# Fitting a nanobody to a Xanthomonas helix-turn-helix protein

The surface this nanobody covers is built from helices and a neighboring loop. Nonpolar side chains gather between the helices, with charged and polar groups around the edge. It belongs to a helix-turn-helix domain-containing protein from Xanthomonas.

Target sequence: MTTIETTMYTLGQIARAVYPQGDIPNAILDTLLTRPAAGLGMLADAAPAHAMRRTPDKHGDYDKLVGSLPADLTNGPIPVTNQGPFWTGWYHYMTALDRSKKWGPEQLARAGTLLFGDRWQSDLARALGVDDRRVRQWLSGDRKPPAGVWADIAGLLRQRQQEGLALLREMDAAD

Starting nanobody: DVQLQASGGGSVQAGGSLRLSCVASQNIEIFSKLGWYRQVPGSQRERVALIKGDSTEYAGSVEGRFTISRDNAKNSIYLQMNNLKPEDSAVYYCRAEGFSDYWGQGTQVTVSS

Every structure and binding change here is computed, and none is measured at the bench. Numbering runs sequentially along each chain and follows no antibody scheme. Each round makes substitutions in the incumbent, the best binder so far.

## Round 1: Asn27Tyr + Ile30Leu

In CDR1, the first binding loop, Asn27 grazes target Ala37, Leu73 and Asn75, while Ile30 rests against target Ala37 and Leu40. Would Asn27Tyr + Ile30Leu beat the starting design?

Prediction: Probably not; it falls far short.

No reliable binding pose emerges. Tyrosine's bulk or leucine's different branching may fit poorly here.

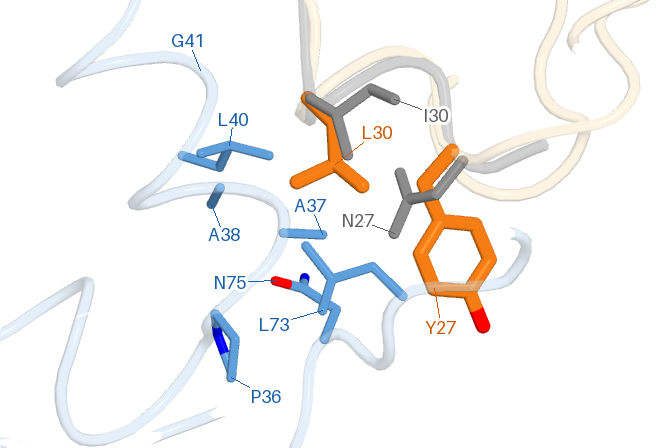
Asn27Tyr + Ile30Leu overlaid on the earlier pose near target Ala37 and Leu40, with old side chains gray, new ones orange and target residues blue. The close-ups each come from a single predicted structure, whose polar contacts are dashed; the text counts only contacts that most of the models share.

## Round 2: Glu29Asp + Ile30Leu + Phe99Ile

Glu29 hydrogen-bonds to target Asn75 and, like Ile30, touches target Ala37. In CDR3, Phe99 nestles among target Ile14, Val18, Leu40, Leu43, Ala44, Ala47, Tyr62 and Val66. How would Glu29Asp + Ile30Leu + Phe99Ile change the interaction?

Prediction: It would weaken it greatly.

The variant cannot be placed confidently. Isoleucine may underfill that hydrophobic pocket, though either CDR1 substitution could contribute.

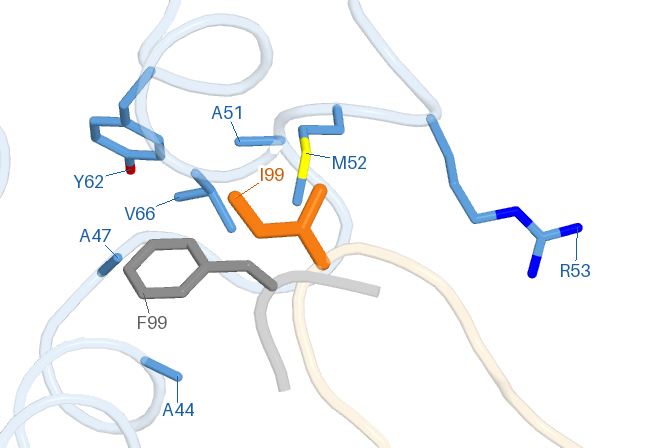
Phe99Ile overlaid on the earlier pose near target Ala44, Tyr62 and Val66.

## Round 3: Ser32Tyr + Lys52Gly

Ser32 in CDR1 lies against target Ala44 and Asp45, and Lys52 in CDR2 forms a salt bridge with that aspartate. How should Ser32Tyr + Lys52Gly rank against the incumbent?

Prediction: Far below it.

The pose is uncertain, but glycine cannot supply a salt bridge, and tyrosine may crowd the target helix.

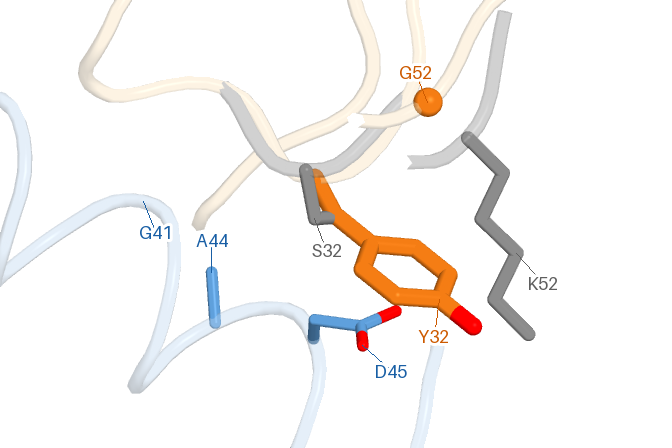
Ser32Tyr + Lys52Gly superimposed on the earlier pose beside target Ala44 and Asp45.

## Round 4: Phe31Ile + Arg95Thr

Phe31 in CDR1 brushes target Gly41, and Arg95 in CDR3 sits near another positive charge, target Arg53. Does Phe31Ile + Arg95Thr damage the interface?

Prediction: Yes, binding likely suffers badly.

No convincing complex appears. The contacts do not explain this, since removing a repulsion ought to help.

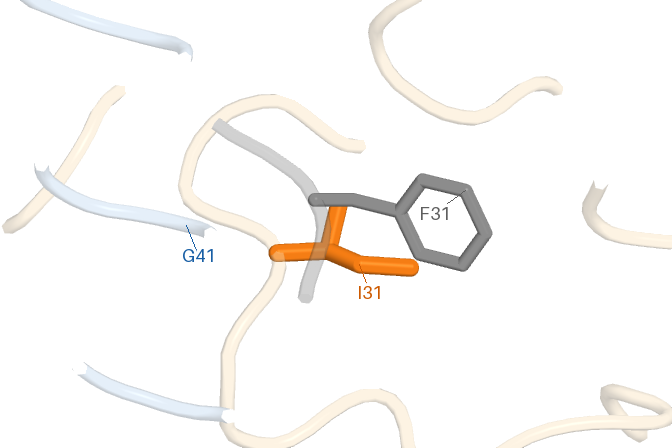
Phe31Ile laid onto the earlier pose beside target Gly41.

## Round 5: Ser32Thr + Ser100Asp

Ser32 meets target Ala44 and Asp45, while Ser100 in CDR3 has no consistent partner. Which bin suits Ser32Thr + Ser100Asp: stronger binder, weaker binder or no change?

Prediction: Much weaker binder.

There is no dependable pose to inspect. Threonine's extra methyl group may be awkward, or acidic target residues may repel the new aspartate.

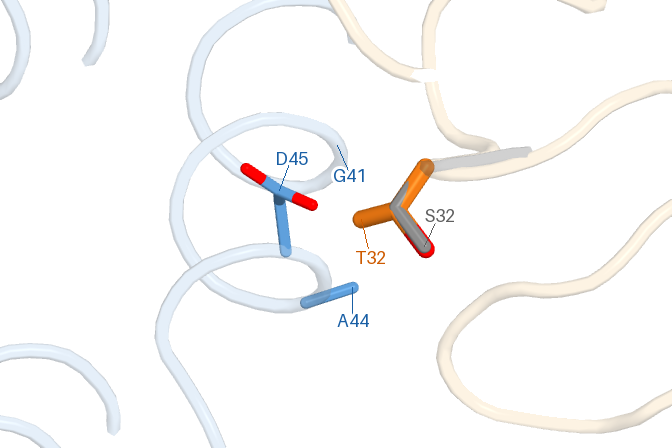
Ser32Thr overlaid on the earlier pose near target Gly41, Ala44 and Asp45.

## Round 6: Lys33Arg + Lys52His

Lys33 in CDR1 makes no lasting target contact, and Lys52 pairs with target Asp45. With Lys33Arg + Lys52His, would the complex be more or less stable?

Prediction: More stable.

His52 presses against target Asp45 and hydrogen-bonds to it, while Arg33 just reaches the same residue. Together they may suit the carboxylate better than one flexible lysine does. Both substitutions carry forward.

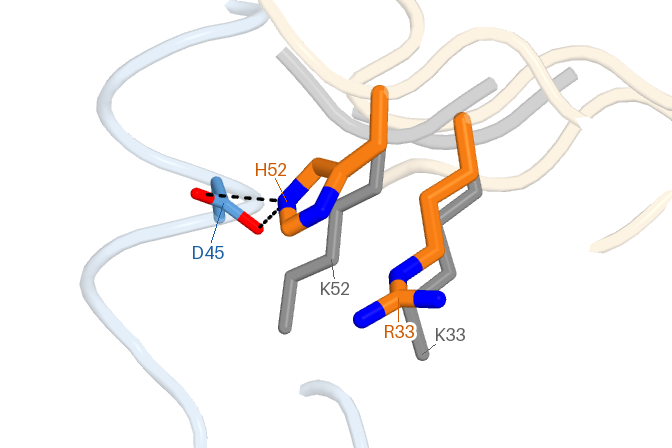
Lys33Arg + Lys52His beside target Asp45.

## Round 7: Arg33Val + Phe99Tyr

Arg33 lightly touches target Asp45, and Phe99 occupies the hydrophobic pocket. If built, would Arg33Val + Phe99Tyr outperform the incumbent?

Prediction: Probably not; it trails by a wide margin.

The binder finds no clear placement. Tyrosine's hydroxyl may be costly to bury, and valine removes a positive charge near target Asp45.

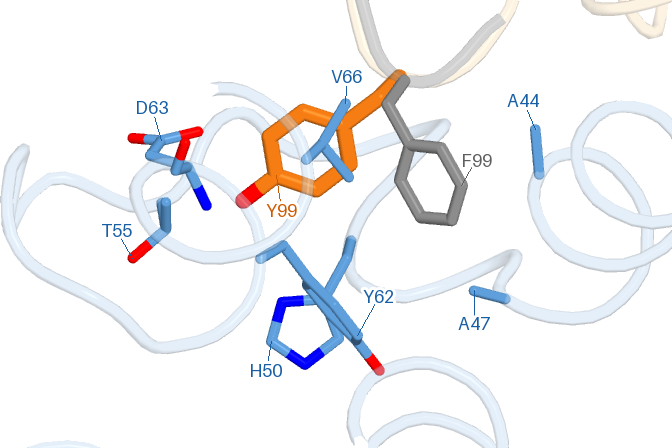
Phe99Tyr superimposed on the earlier pose near target Tyr62, Asp63 and Val66.

## Round 8: Phe31His + Ser32Arg + Phe99Tyr

Phe31 skims target Gly41, Ser32 contacts target Ala44 and Asp45, and Phe99 sits in the pocket. What would Phe31His + Ser32Arg + Phe99Tyr do to the interaction?

Prediction: It would weaken it sharply.

No trustworthy pose results. Tyr99 is a suspect shared with round 7, but it is never tested alone, and arginine may be too large for position 32.

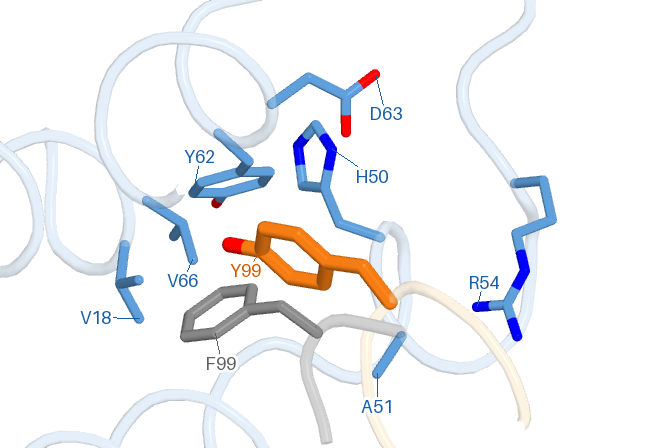
Phe99Tyr laid onto the earlier pose near target Val18, Tyr62 and Val66.

## Round 9: His52Lys + Asp101Ser

His52 hydrogen-bonds to target Asp45. Asp101 in CDR3, originally paired with target Arg53, has no persistent contact in the incumbent. Where should His52Lys + Asp101Ser rank?

Prediction: Far below the incumbent.

The binding arrangement is unresolved. Lysine may be a poorer companion for Arg33 than histidine is, or Asp101 may help shape its own loop.

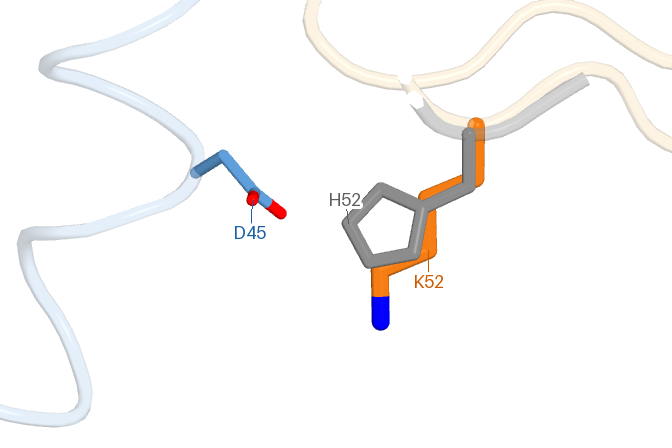
His52Lys beside target Asp45.

## Round 10: Glu29Leu + Ser100Arg

Glu29 lies on target Ala37 and Ala38 and hydrogen-bonds to target Asn75, while Ser100 lacks a regular partner. Does Glu29Leu + Ser100Arg harm the interface?

Prediction: No, it likely benefits binding.

Leu29 gives up the hydrogen bond but packs against the same residues. Arg100 forms a salt bridge with target Asp63 and hydrogen-bonds to its backbone. Elsewhere, binder Gln26 bonds to the backbone of target Ala71, Phe99 regains target Ala47, and Ser32 loses target Ala44.

A nonpolar side chain over alanines and a new charge pair could both help. This variant becomes the incumbent.

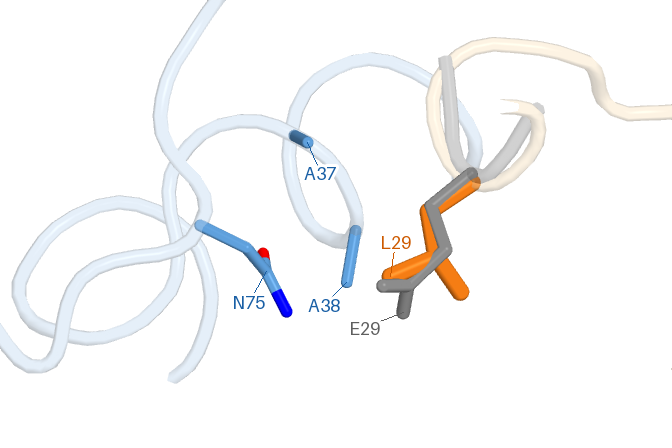
Glu29Leu with target Ala37, Ala38 and Asn75.

## Round 11: Gly98Ile + Asp101Ser

In CDR3, Gly98 only grazes target Ala44, and Asp101 has no firm target contact. Is Gly98Ile + Asp101Ser a stronger binder, a weaker one or unchanged?

Prediction: A much weaker binder.

The variant has no credible pose. Asp101Ser also appears in round 9, suggesting a role for the aspartate that the incumbent's contacts do not reveal.

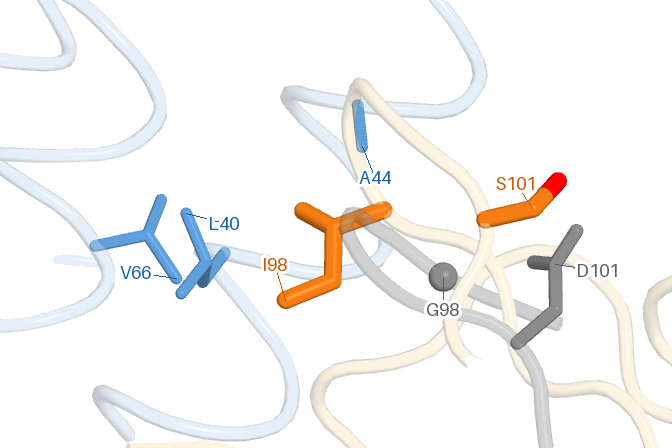
Gly98Ile + Asp101Ser with target Leu40, Ala44 and Val66.

## Round 12: Asn27Pro + Ile30Val + Arg100Pro

Asn27 rests on target Ala37, Ile30 on target Ala37 and Leu40, and Arg100 holds target Asp63. Would Asn27Pro + Ile30Val + Arg100Pro make the complex more or less stable?

Prediction: Far less stable.

Placement becomes unreliable. Proline cannot replace arginine's salt bridge and may distort both loops, while valine offers less surface for packing.

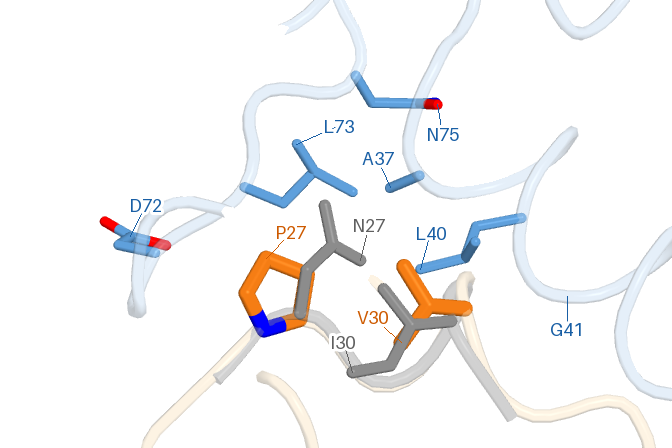
Asn27Pro + Ile30Val overlaid on the earlier pose near target Ala37, Leu40 and Leu73.

## Round 13: Phe99Met + Arg100Lys

Phe99 fills the pocket, and Arg100 engages both the side chain and backbone of target Asp63. Would Phe99Met + Arg100Lys bind better than the incumbent?

Prediction: Probably not; it falls far behind.

Met99 still touches target Leu40, Leu43, Ala44, Tyr62 and Val66, but loses target Ile14, Val18 and Ala47. Lys100 makes no sustained contact. Preserving hydrophobicity and charge seems insufficient without the shape of the ring, the guanidinium group or both.

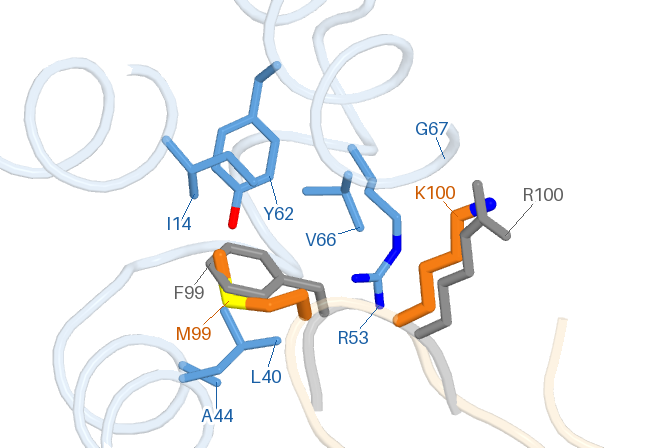
Phe99Met + Arg100Lys with target Ile14, Leu40, Tyr62 and Val66.

## Round 14: Asn27Thr + Ile30Asn + Phe99Leu

Asn27 and Ile30 share target Ala37, Ile30 also meets target Leu40, and Phe99 lies in the pocket. How would Asn27Thr + Ile30Asn + Phe99Leu affect the interaction?

Prediction: It would weaken it severely.

No well-defined complex emerges. Asn30 would put a polar amide on a nonpolar patch, and leucine may leave pocket space empty.

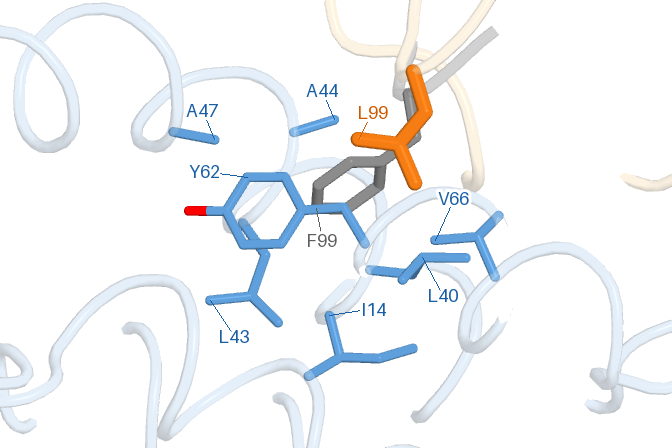
Phe99Leu superimposed on the earlier pose among target Ile14, Leu43, Tyr62 and Val66.

## Round 15: Ser32Pro + Glu57Ser + Gly98Ile

Ser32 touches target Asp45, Glu57 in CDR2 has no stable target contact, and Gly98 brushes target Ala44. How should Ser32Pro + Glu57Ser + Gly98Ile rank against the incumbent?

Prediction: Above it.

Pro32 fits against target Ala44 and Asp45, Ile98 covers target Leu40 and Ala44, and Ser57 remains unengaged. Phe99 loses target Leu40 and Leu43. Along the target loop, binder Gln26 trades its backbone partner Ala71 for Pro70 and Leu73, and binder Asn27 settles against that leucine.

Added nonpolar packing plausibly helps, though no substitution earns sole credit. Ile98 is tolerated here, which casts more suspicion on Asp101Ser in round 11. All three substitutions carry forward.

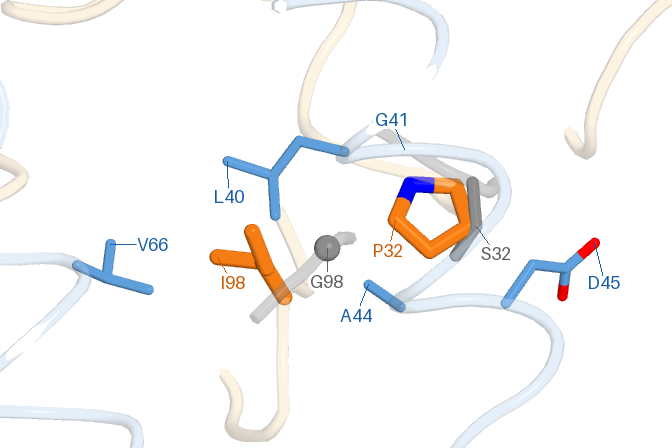
Ser32Pro + Gly98Ile with target Leu40, Ala44 and Asp45.

## Round 16: Pro32Ala + Ile98Arg

Pro32 contacts target Ala44 and Asp45, and Ile98 leans on target Leu40 and Ala44. Does Pro32Ala + Ile98Arg damage the interface?

Prediction: Yes, binding likely suffers heavily.

The pose is no longer dependable. Arginine would bring charge onto a hydrophobic patch, and alanine lacks proline's rigidity. The incumbent stays.

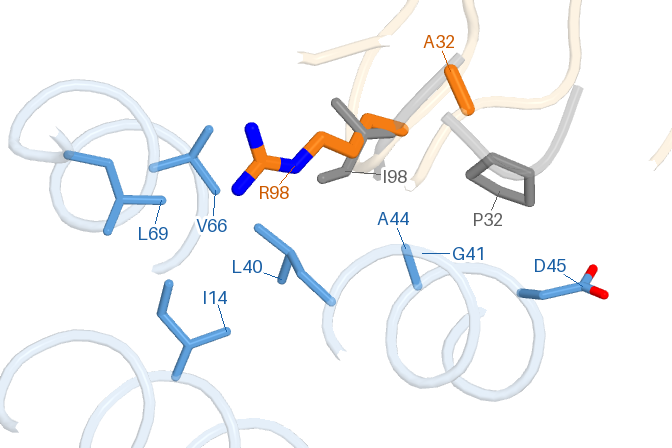
Pro32Ala + Ile98Arg laid onto the earlier pose near target Leu40, Ala44 and Asp45.

## What this target wants

The best design comes from round 15 and carries Glu29Leu + Ser32Pro + Lys33Arg + Lys52His + Glu57Ser + Gly98Ile + Ser100Arg. It is predicted to bind far better than the start, with moderate confidence in its modelled interface.

Final sequence: DVQLQASGGGSVQAGGSLRLSCVASQNILIFPRLGWYRQVPGSQRERVALIHGDSTSYAGSVEGRFTISRDNAKNSIYLQMNNLKPEDSAVYYCRAEIFRDYWGQGTQVTVSS

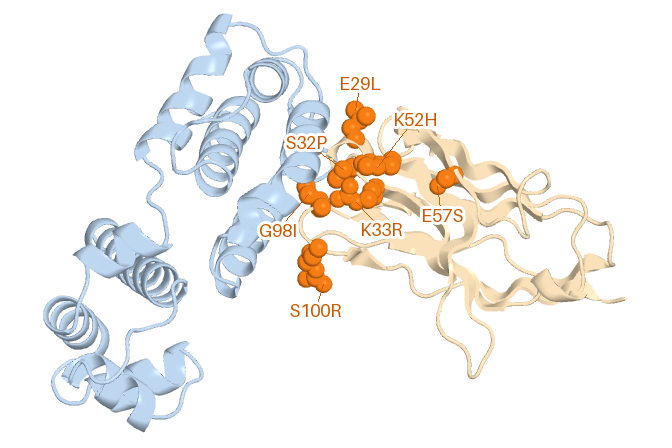
The final complex, with the target pale blue, the binder pale orange and side chains that differ from the start as orange spheres.

The predictions favor a hydrophobic center, with binder Phe99 in the pocket lined by target Ile14, Val18, Tyr62 and Val66. Around it, nonpolar Leu29, Ile30, Pro32 and Ile98 cover the target helix bearing Ala37, Leu40 and Ala44.

At the rim, they favor polar partners. Binder Arg33 ends up in a salt bridge with target Asp45, and His52 hydrogen-bonds to the same residue. Arg100 stays against target Asp63, although the final model shows only packing there. Binder Gln26 and Asn27 hydrogen-bond to the target loop's backbone, and the binder's framework Asn75 bonds to target Asp72.

The predictions disfavor variants that replace Phe99, Ile30, Phe31 or Asp101, put a bulky residue at position 32, or add charge at position 98. Each of those substitutions comes bundled with others, so these are inferences. The pattern they suggest is to keep the aromatic anchor, surround it with compact nonpolar side chains, and offer hydrogen-bond donors and positive charge to the target's aspartates.